# Tuning a nanobody against a LuxR-type helix-turn-helix domain

The target is an HTH luxR-type domain-containing protein from Anaerolineae.

Target sequence: MSNSKTDTKIQMKLHLTPRQRQCLHLTARGLTAKATALHLGISERMVRMHLEGARLRLTAGSTAQAIYLATKMGII

Starting nanobody: QVQLVESGGGLVQAGGSLRLSCAASGSLSNILVRGWYRQAPGKQRELVAAIVLGSDLLYADSVKGRFTISRDNAKNTVYLQMNSLKPGDTAVYYCNLILRRSGEIYAYWGQGTQVTVSS

This is the structural model for those sequences.
Amino acid sequence: MSNSKTDTKIQMKLHLTPRQRQCLHLTARGLTAKATALHLGISERMVRMHLEGARLRLTAGSTAQAIYLATKMGII
Amino acid sequence: QVQLVESGGGLVQAGGSLRLSCAASGSLSNILVRGWYRQAPGKQRELVAAIVLGSDLLYADSVKGRFTISRDNAKNTVYLQMNSLKPGDTAVYYCNLILRRSGEIYAYWGQGTQVTVSS
Repeated sequence: MSNSKTDTKIQMKLHLTPRQRQCLHLTARGLTAKATALHLGISERMVRMHLEGARLRLTAGSTAQAIYLATKMGII
Repeated sequence: QVQLVESGGGLVQAGGSLRLSCAASGSLSNILVRGWYRQAPGKQRELVAAIVLGSDLLYADSVKGRFTISRDNAKNTVYLQMNSLKPGDTAVYYCNLILRRSGEIYAYWGQGTQVTVSS
């Protein structure tokens, strides 16, 4: 469990959960959150939650920036 | 292990310039991203500029045309030249390296350096 007071000045392993990766990957292919939800068999709200989690894990200011970074780093 | 040391922050009047430096040491192979981030009180940390895979440059829209990221590989140092500074640029600036080690991806962060832009 992460703590909001946790110092981020040290080494941190950078990875996405399988669902975060799936949602980010499908979004990179041009699917909307609704279409991604239908494809994965989960709710649209859950897709948005996974995309937000991926964005925060990558320290990205937007989903587009998260997709760019994840692609260049080979995460998706 | 990797260590990052930022320097060059301080107080500057709006319209002024600062140059931030980030000296990196330790195990520095397989660097994927060299970046500068910033965080203002009460806000999320945001990407300011990055060198991606050694050649691609990425800038936040709010700093395009004013900030320039660069590097000196011989010194293992990353720079952020900040021109035409605005009060909205006030934040703690963090150096970041992202690298691949033994099949995993790790992010390393510096301690941060304060930049304060007075109006």

The binder's CDR3 pairs backbone to backbone with target loop residues M12 and L14. CDR1 rests on target M73, CDR2 meets helix residues Y68 and K72, and the framework touches target T59 and Q65.

Every structure and binding outcome here is a computer prediction, not a measurement. Numbering is sequential along each chain, not an antibody scheme. Each round mutates the best design so far and is compared with it.

## Round 1: Y106F, A107Q

What happens when CDR3 trades a hydroxyl for an amide next door? Predicted binding is about the same, and neither mutation is kept. F106 lies against target Q11 and K13 as tyrosine did, suggesting the hydroxyl is dispensable. Q107 keeps the backbone bond to target M12 and also reaches L14.

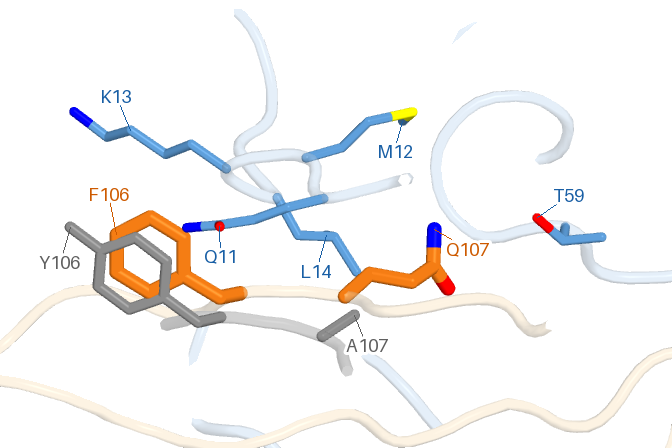
Y106F and A107Q near target Q11 to L14, with old side chains gray, new ones orange and target residues blue. In every panel, a dashed line is a polar contact in that particular model; the text goes by what most predictions agree on, which may be fewer bonds.

## Round 2: V33F, I105E, A107W

How do two aromatics and an acid fare in CDR1 and CDR3? Predicted binding is far weaker, with no reliable pose. I105 had nestled among target L14, M73 and I75, a greasy patch that probably disfavors charge, though either bulky ring could also be responsible.

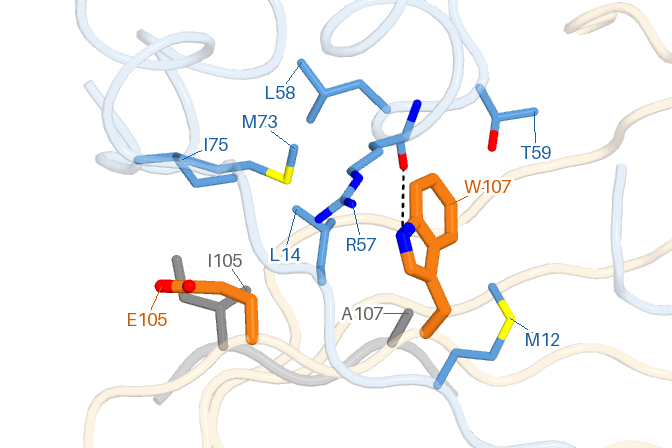
I105E and A107W near target M12, L14, M73 and I75.

## Round 3: L32T, E104Q, Y106N

What about polar, uncharged side chains in the same loops? Predicted affinity decreases sharply, and the binder cannot be placed confidently. Binder L32 had covered target M73, E104 touched K13, and Y106 spanned Q11 and K13. Shrinking the leucine and tyrosine may sacrifice needed packing.

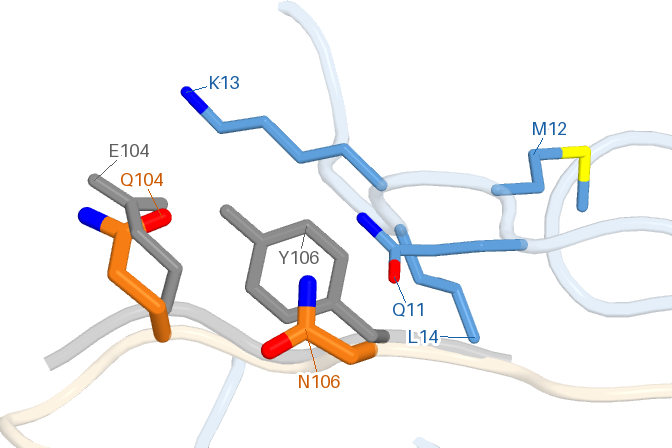
Y106N and E104Q laid onto the earlier pose, beside target Q11 to L14.

## Round 4: D56L, Y106M, Y108F

Does the interface take to less polar CDR2 and CDR3 residues? This is a far poorer predicted binder, with an uncertain pose. Leucine cannot reproduce D56's salt bridge to target K72 or hydrogen bond to Y68. Position 106 also loses its ring, and 108 the hydroxyl that could bond to target Q11.

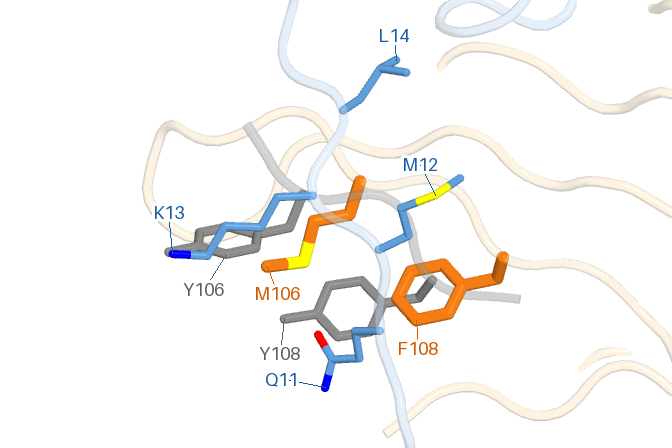
Y106M and Y108F beside target Q11 to L14.

## Round 5: A107Q, Y108T

What follows when one CDR3 residue grows and its neighbor shrinks? Predicted binding is stronger, and both mutations are carried forward. Q107 reaches target L14 while binder I98 and I105 leave it. T108 only grazes target Q11, which now hydrogen-bonds to binder R101, and Y106 gains target M12. Since A107Q brought no gain alongside Y106F, the smaller residue at 108 may help the loop settle.

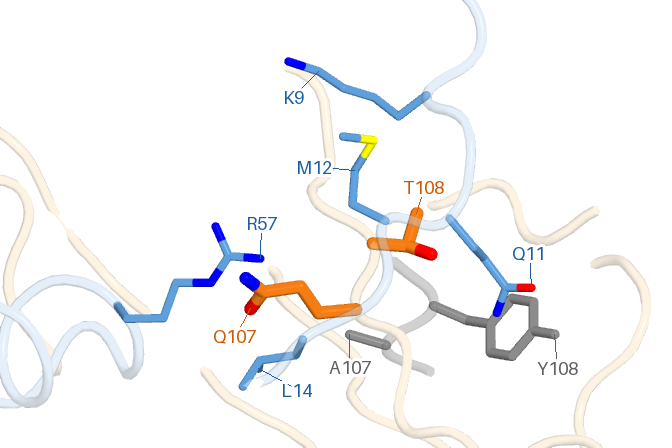
A107Q and Y108T near target Q11, M12 and L14.

## Round 6: L53D, Q107T

How do an acid in CDR2 and a shorter CDR3 side chain perform? Predicted affinity decreases. D53 forms a salt bridge with target K72, but T107 packs against target M12 instead of L14, and binder V33 leaves M73. The lost packing may outweigh the new charge pair.

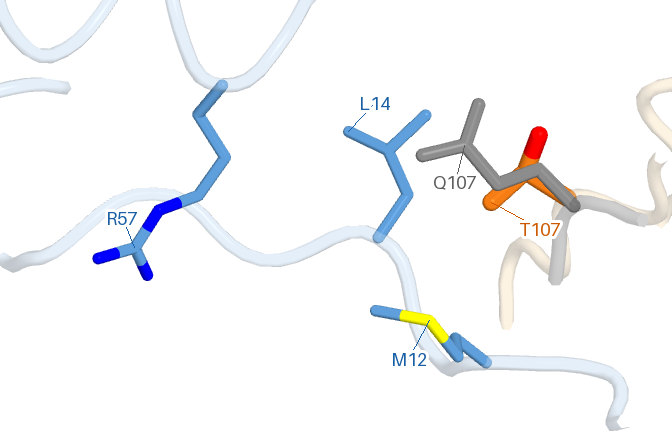
Q107T near target M12, L14 and R57.

## Round 7: E104Q, Y106N

What do these CDR3 amides do with L32 intact? Predicted binding is far weaker, and no dependable pose emerges. The pair removes E104's salt bridge to target K13 and the ring covering target Q11, M12 and K13. Either loss could matter.

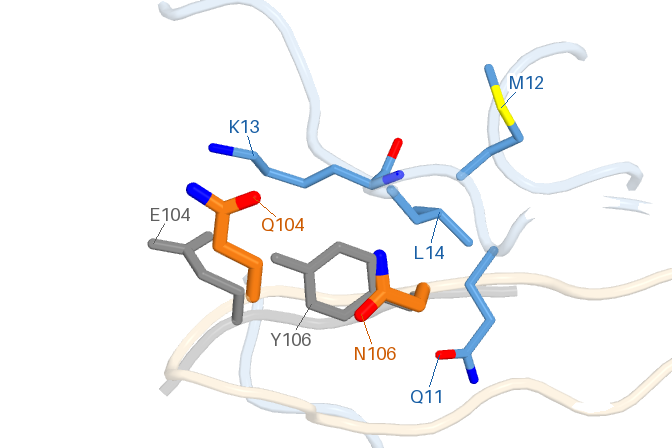
Y106N and E104Q laid onto the earlier pose, near target Q11, M12 and K13.

## Round 8: D56E, L58S, Q107R

Where do two CDR2 changes and a CDR3 arginine lead? Predicted affinity decreases greatly, and the pose shifts. R107 bonds to the backbone of target R57, but E56 trades target Y68 and K72 for Q65. Binder S58 loses leucine's packing on Y68, and V52 leaves both Y68 and K72, suggesting CDR2 has slipped from its helix.

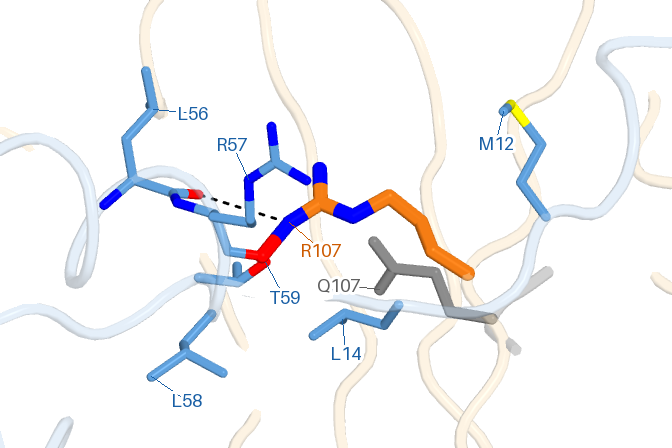
Q107R near target M12, L14 and R57.

## Round 9: L99Q, E104Y

What comes of an amide and a phenol in CDR3? The result is a poorer predicted binder. Q99 gains a hydrogen bond to target Q11, while Y104 touches target K13 without a salt bridge. Losing that charge pair is a plausible cause.

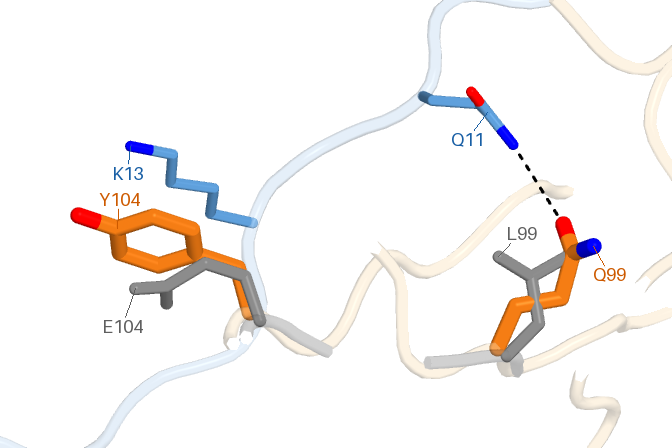
E104Y and L99Q beside target K13 and Q11.

## Round 10: E104Y, Y106D, Q107Y

Can CDR3's acid and aromatic swap places, with another ring alongside? Predicted binding is much weaker, leaving the pose unresolved. Aspartate offers little surface to cover target Q11 to K13, position 104 loses its charge, and Y107 may crowd target L14.

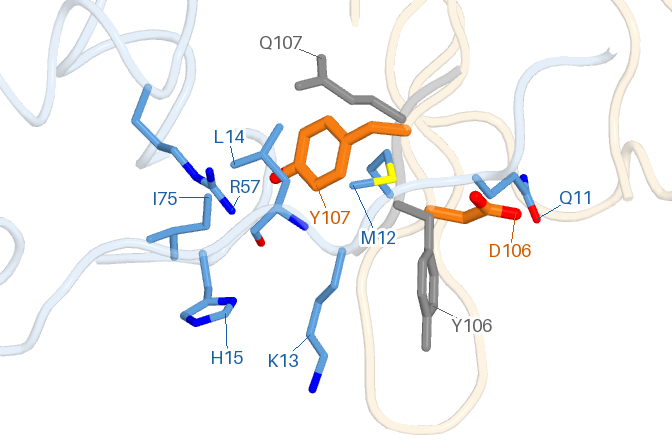
Q107Y and Y106D laid onto the earlier pose, near target Q11 to L14.

## Round 11: L53N, I98R, Y106F

What if CDR2 gains an amide while CDR3 gains a charge and drops a hydroxyl? Predicted affinity increases, and all three mutations are kept. N53 bonds to the backbone of target K72. R98 packs against target L14, L58 and M73 and bonds to that L58's backbone, exploiting arginine's greasy stem and polar tip. F106 preserves tyrosine's contacts, so the new bonds seem the likelier contributors.

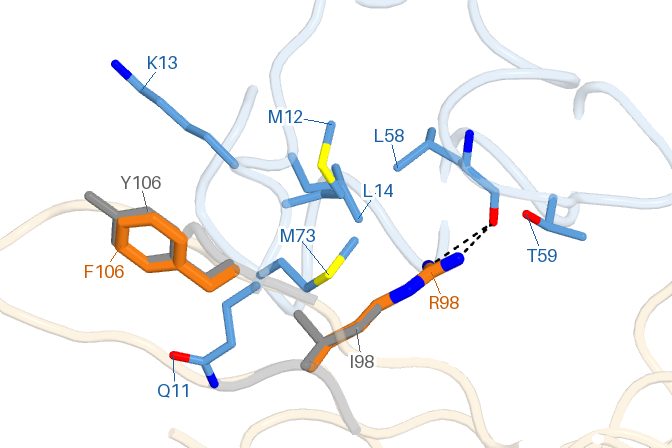
Y106F and I98R near target Q11 to L14, L58 and M73.

## Round 12: V33L, R34M, S55T, S102G

How do changes across all three CDRs play out? Predicted binding is stronger, making this the best design so far. L33 gives up target M73 and only brushes L69, and the other mutated positions make no lasting contact before or after. Binder I105 regains target L14, but packing elsewhere is lost, so the contacts do not explain the gain.

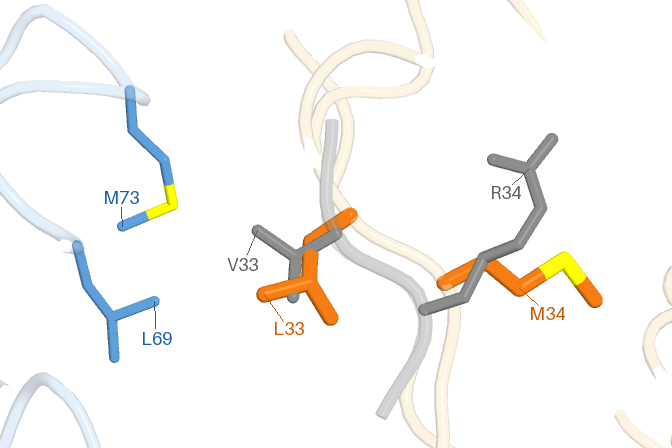
V33L and R34M near target L69 and M73.

## Round 13: L33P, N53R

What do a CDR1 proline and a CDR2 arginine bring? This is a much poorer predicted binder. P33 touches target M73, but R53 loses the backbone bond to target K72, and binder I105 loses its packing on L14. Charge repulsion from the lysine or a proline-strained loop could contribute.

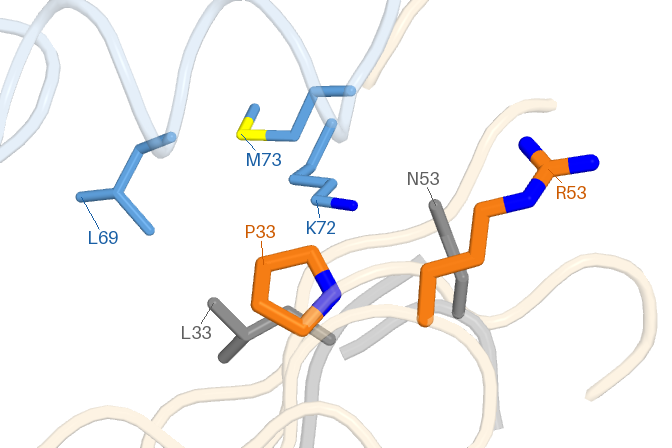
L33P and N53R near target L69, K72 and M73.

## Round 14: V52W, R100A, F106N, T108L

How does the binder respond to resized CDR2 and CDR3 side chains? Predicted affinity decreases steeply, with no trustworthy pose. Alanine cannot replace R100's bond to the backbone of target M73, and N106 lacks the ring that covered Q11 to K13. W52 might also crowd target K72, so the cause stays open.

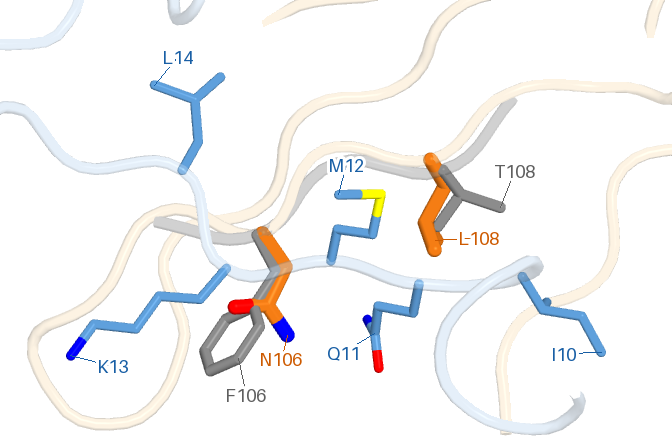
F106N and T108L laid onto the earlier pose, near target I10 to L14.

## Round 15: L32E, I105S

What if an aliphatic residue turns polar in both CDR1 and CDR3? Predicted binding is far weaker. S105 keeps the backbone bond to target L14 but loses all packing on L14, M73 and I75, while E32 puts charge against M73. Backbone pairing alone seems insufficient here.

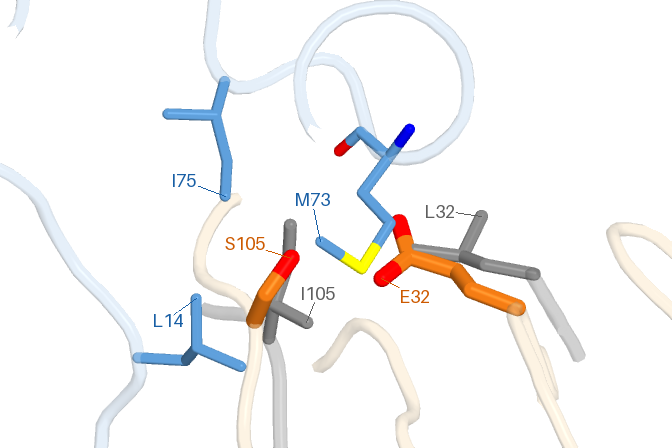
I105S and L32E near target L14, M73 and I75.

## Round 16: L32N, R98L, R101L, F106L

How do three CDR3 leucines and a CDR1 asparagine fare? Predicted affinity decreases. L98 still packs against target L14 and M73 but cannot bond to the backbone of target L58. L106 loses target M12, N32 barely reaches M73, and L101 makes no lasting contact. These losses may add up.

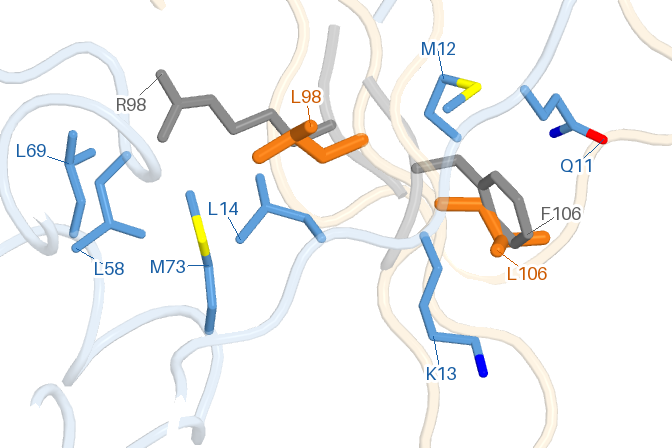
R98L and F106L near target Q11 to L14, L58 and M73.

## Round 17: R98Y, Q107A, T108Y

What happens with tyrosine at 98 and the starting residues restored at 107 and 108? Predicted binding is much weaker. Y108 bonds to target Q11 again, but Y98 lacks the bond to target L58's backbone, A107 no longer reaches L14, and F106 leaves M12. The regained bond apparently cannot compensate.

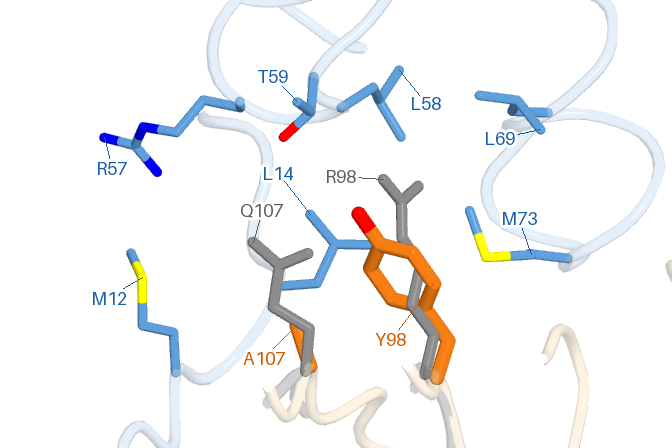
R98Y and Q107A near target M12, L14, L58 and M73.

## The resulting design

The best design overall comes from round 12 and carries V33L, R34M, L53N, S55T, I98R, S102G, Y106F, A107Q and Y108T. Its predicted binding is far stronger than the start's, with a confidently modelled interface.

Final sequence: QVQLVESGGGLVQAGGSLRLSCAASGSLSNILLMGWYRQAPGKQRELVAAIVNGTDLLYADSVKGRFTISRDNAKNTVYLQMNSLKPGDTAVYYCNLRLRRGGEIFQTWGQGTQVTVSS

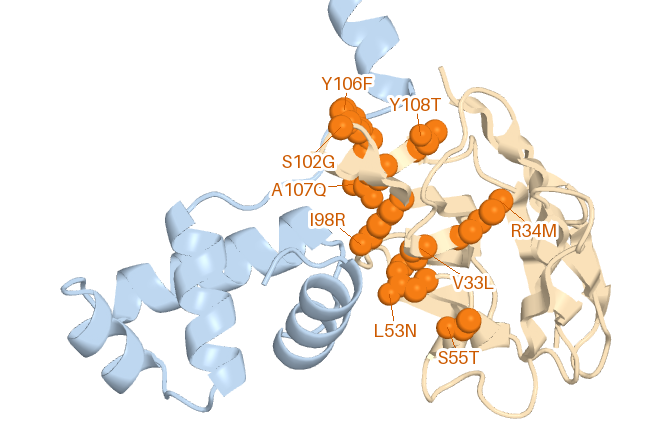
The final complex, with the target pale blue, the binder pale orange and side chains that differ from the start as orange spheres.

## What this target wants

Mutations always came in groups, so these preferences are inferences. The predictions favor a CDR3 whose positions 105 and 107 pair with the backbone of target L14 and M12. They favor hydrophobic I105 and L32 on the patch around target M73, an aromatic at 106 over target Q11 to K13, and Q107 beside a small residue at 108.

Around that core, they favor binder E104 and D56 opposite target K13 and K72, with binder L58 against target Y68. Binder N53, R98 and R100 supply hydrogen bonds to the backbones of target K72, L58 and M73, respectively.

They disfavor polar residues at 32 and 105, losing the ring at 106, and replacing those acids or backbone-bonding side chains. A new polar contact is no guarantee of stronger predicted binding when existing contacts are lost with it.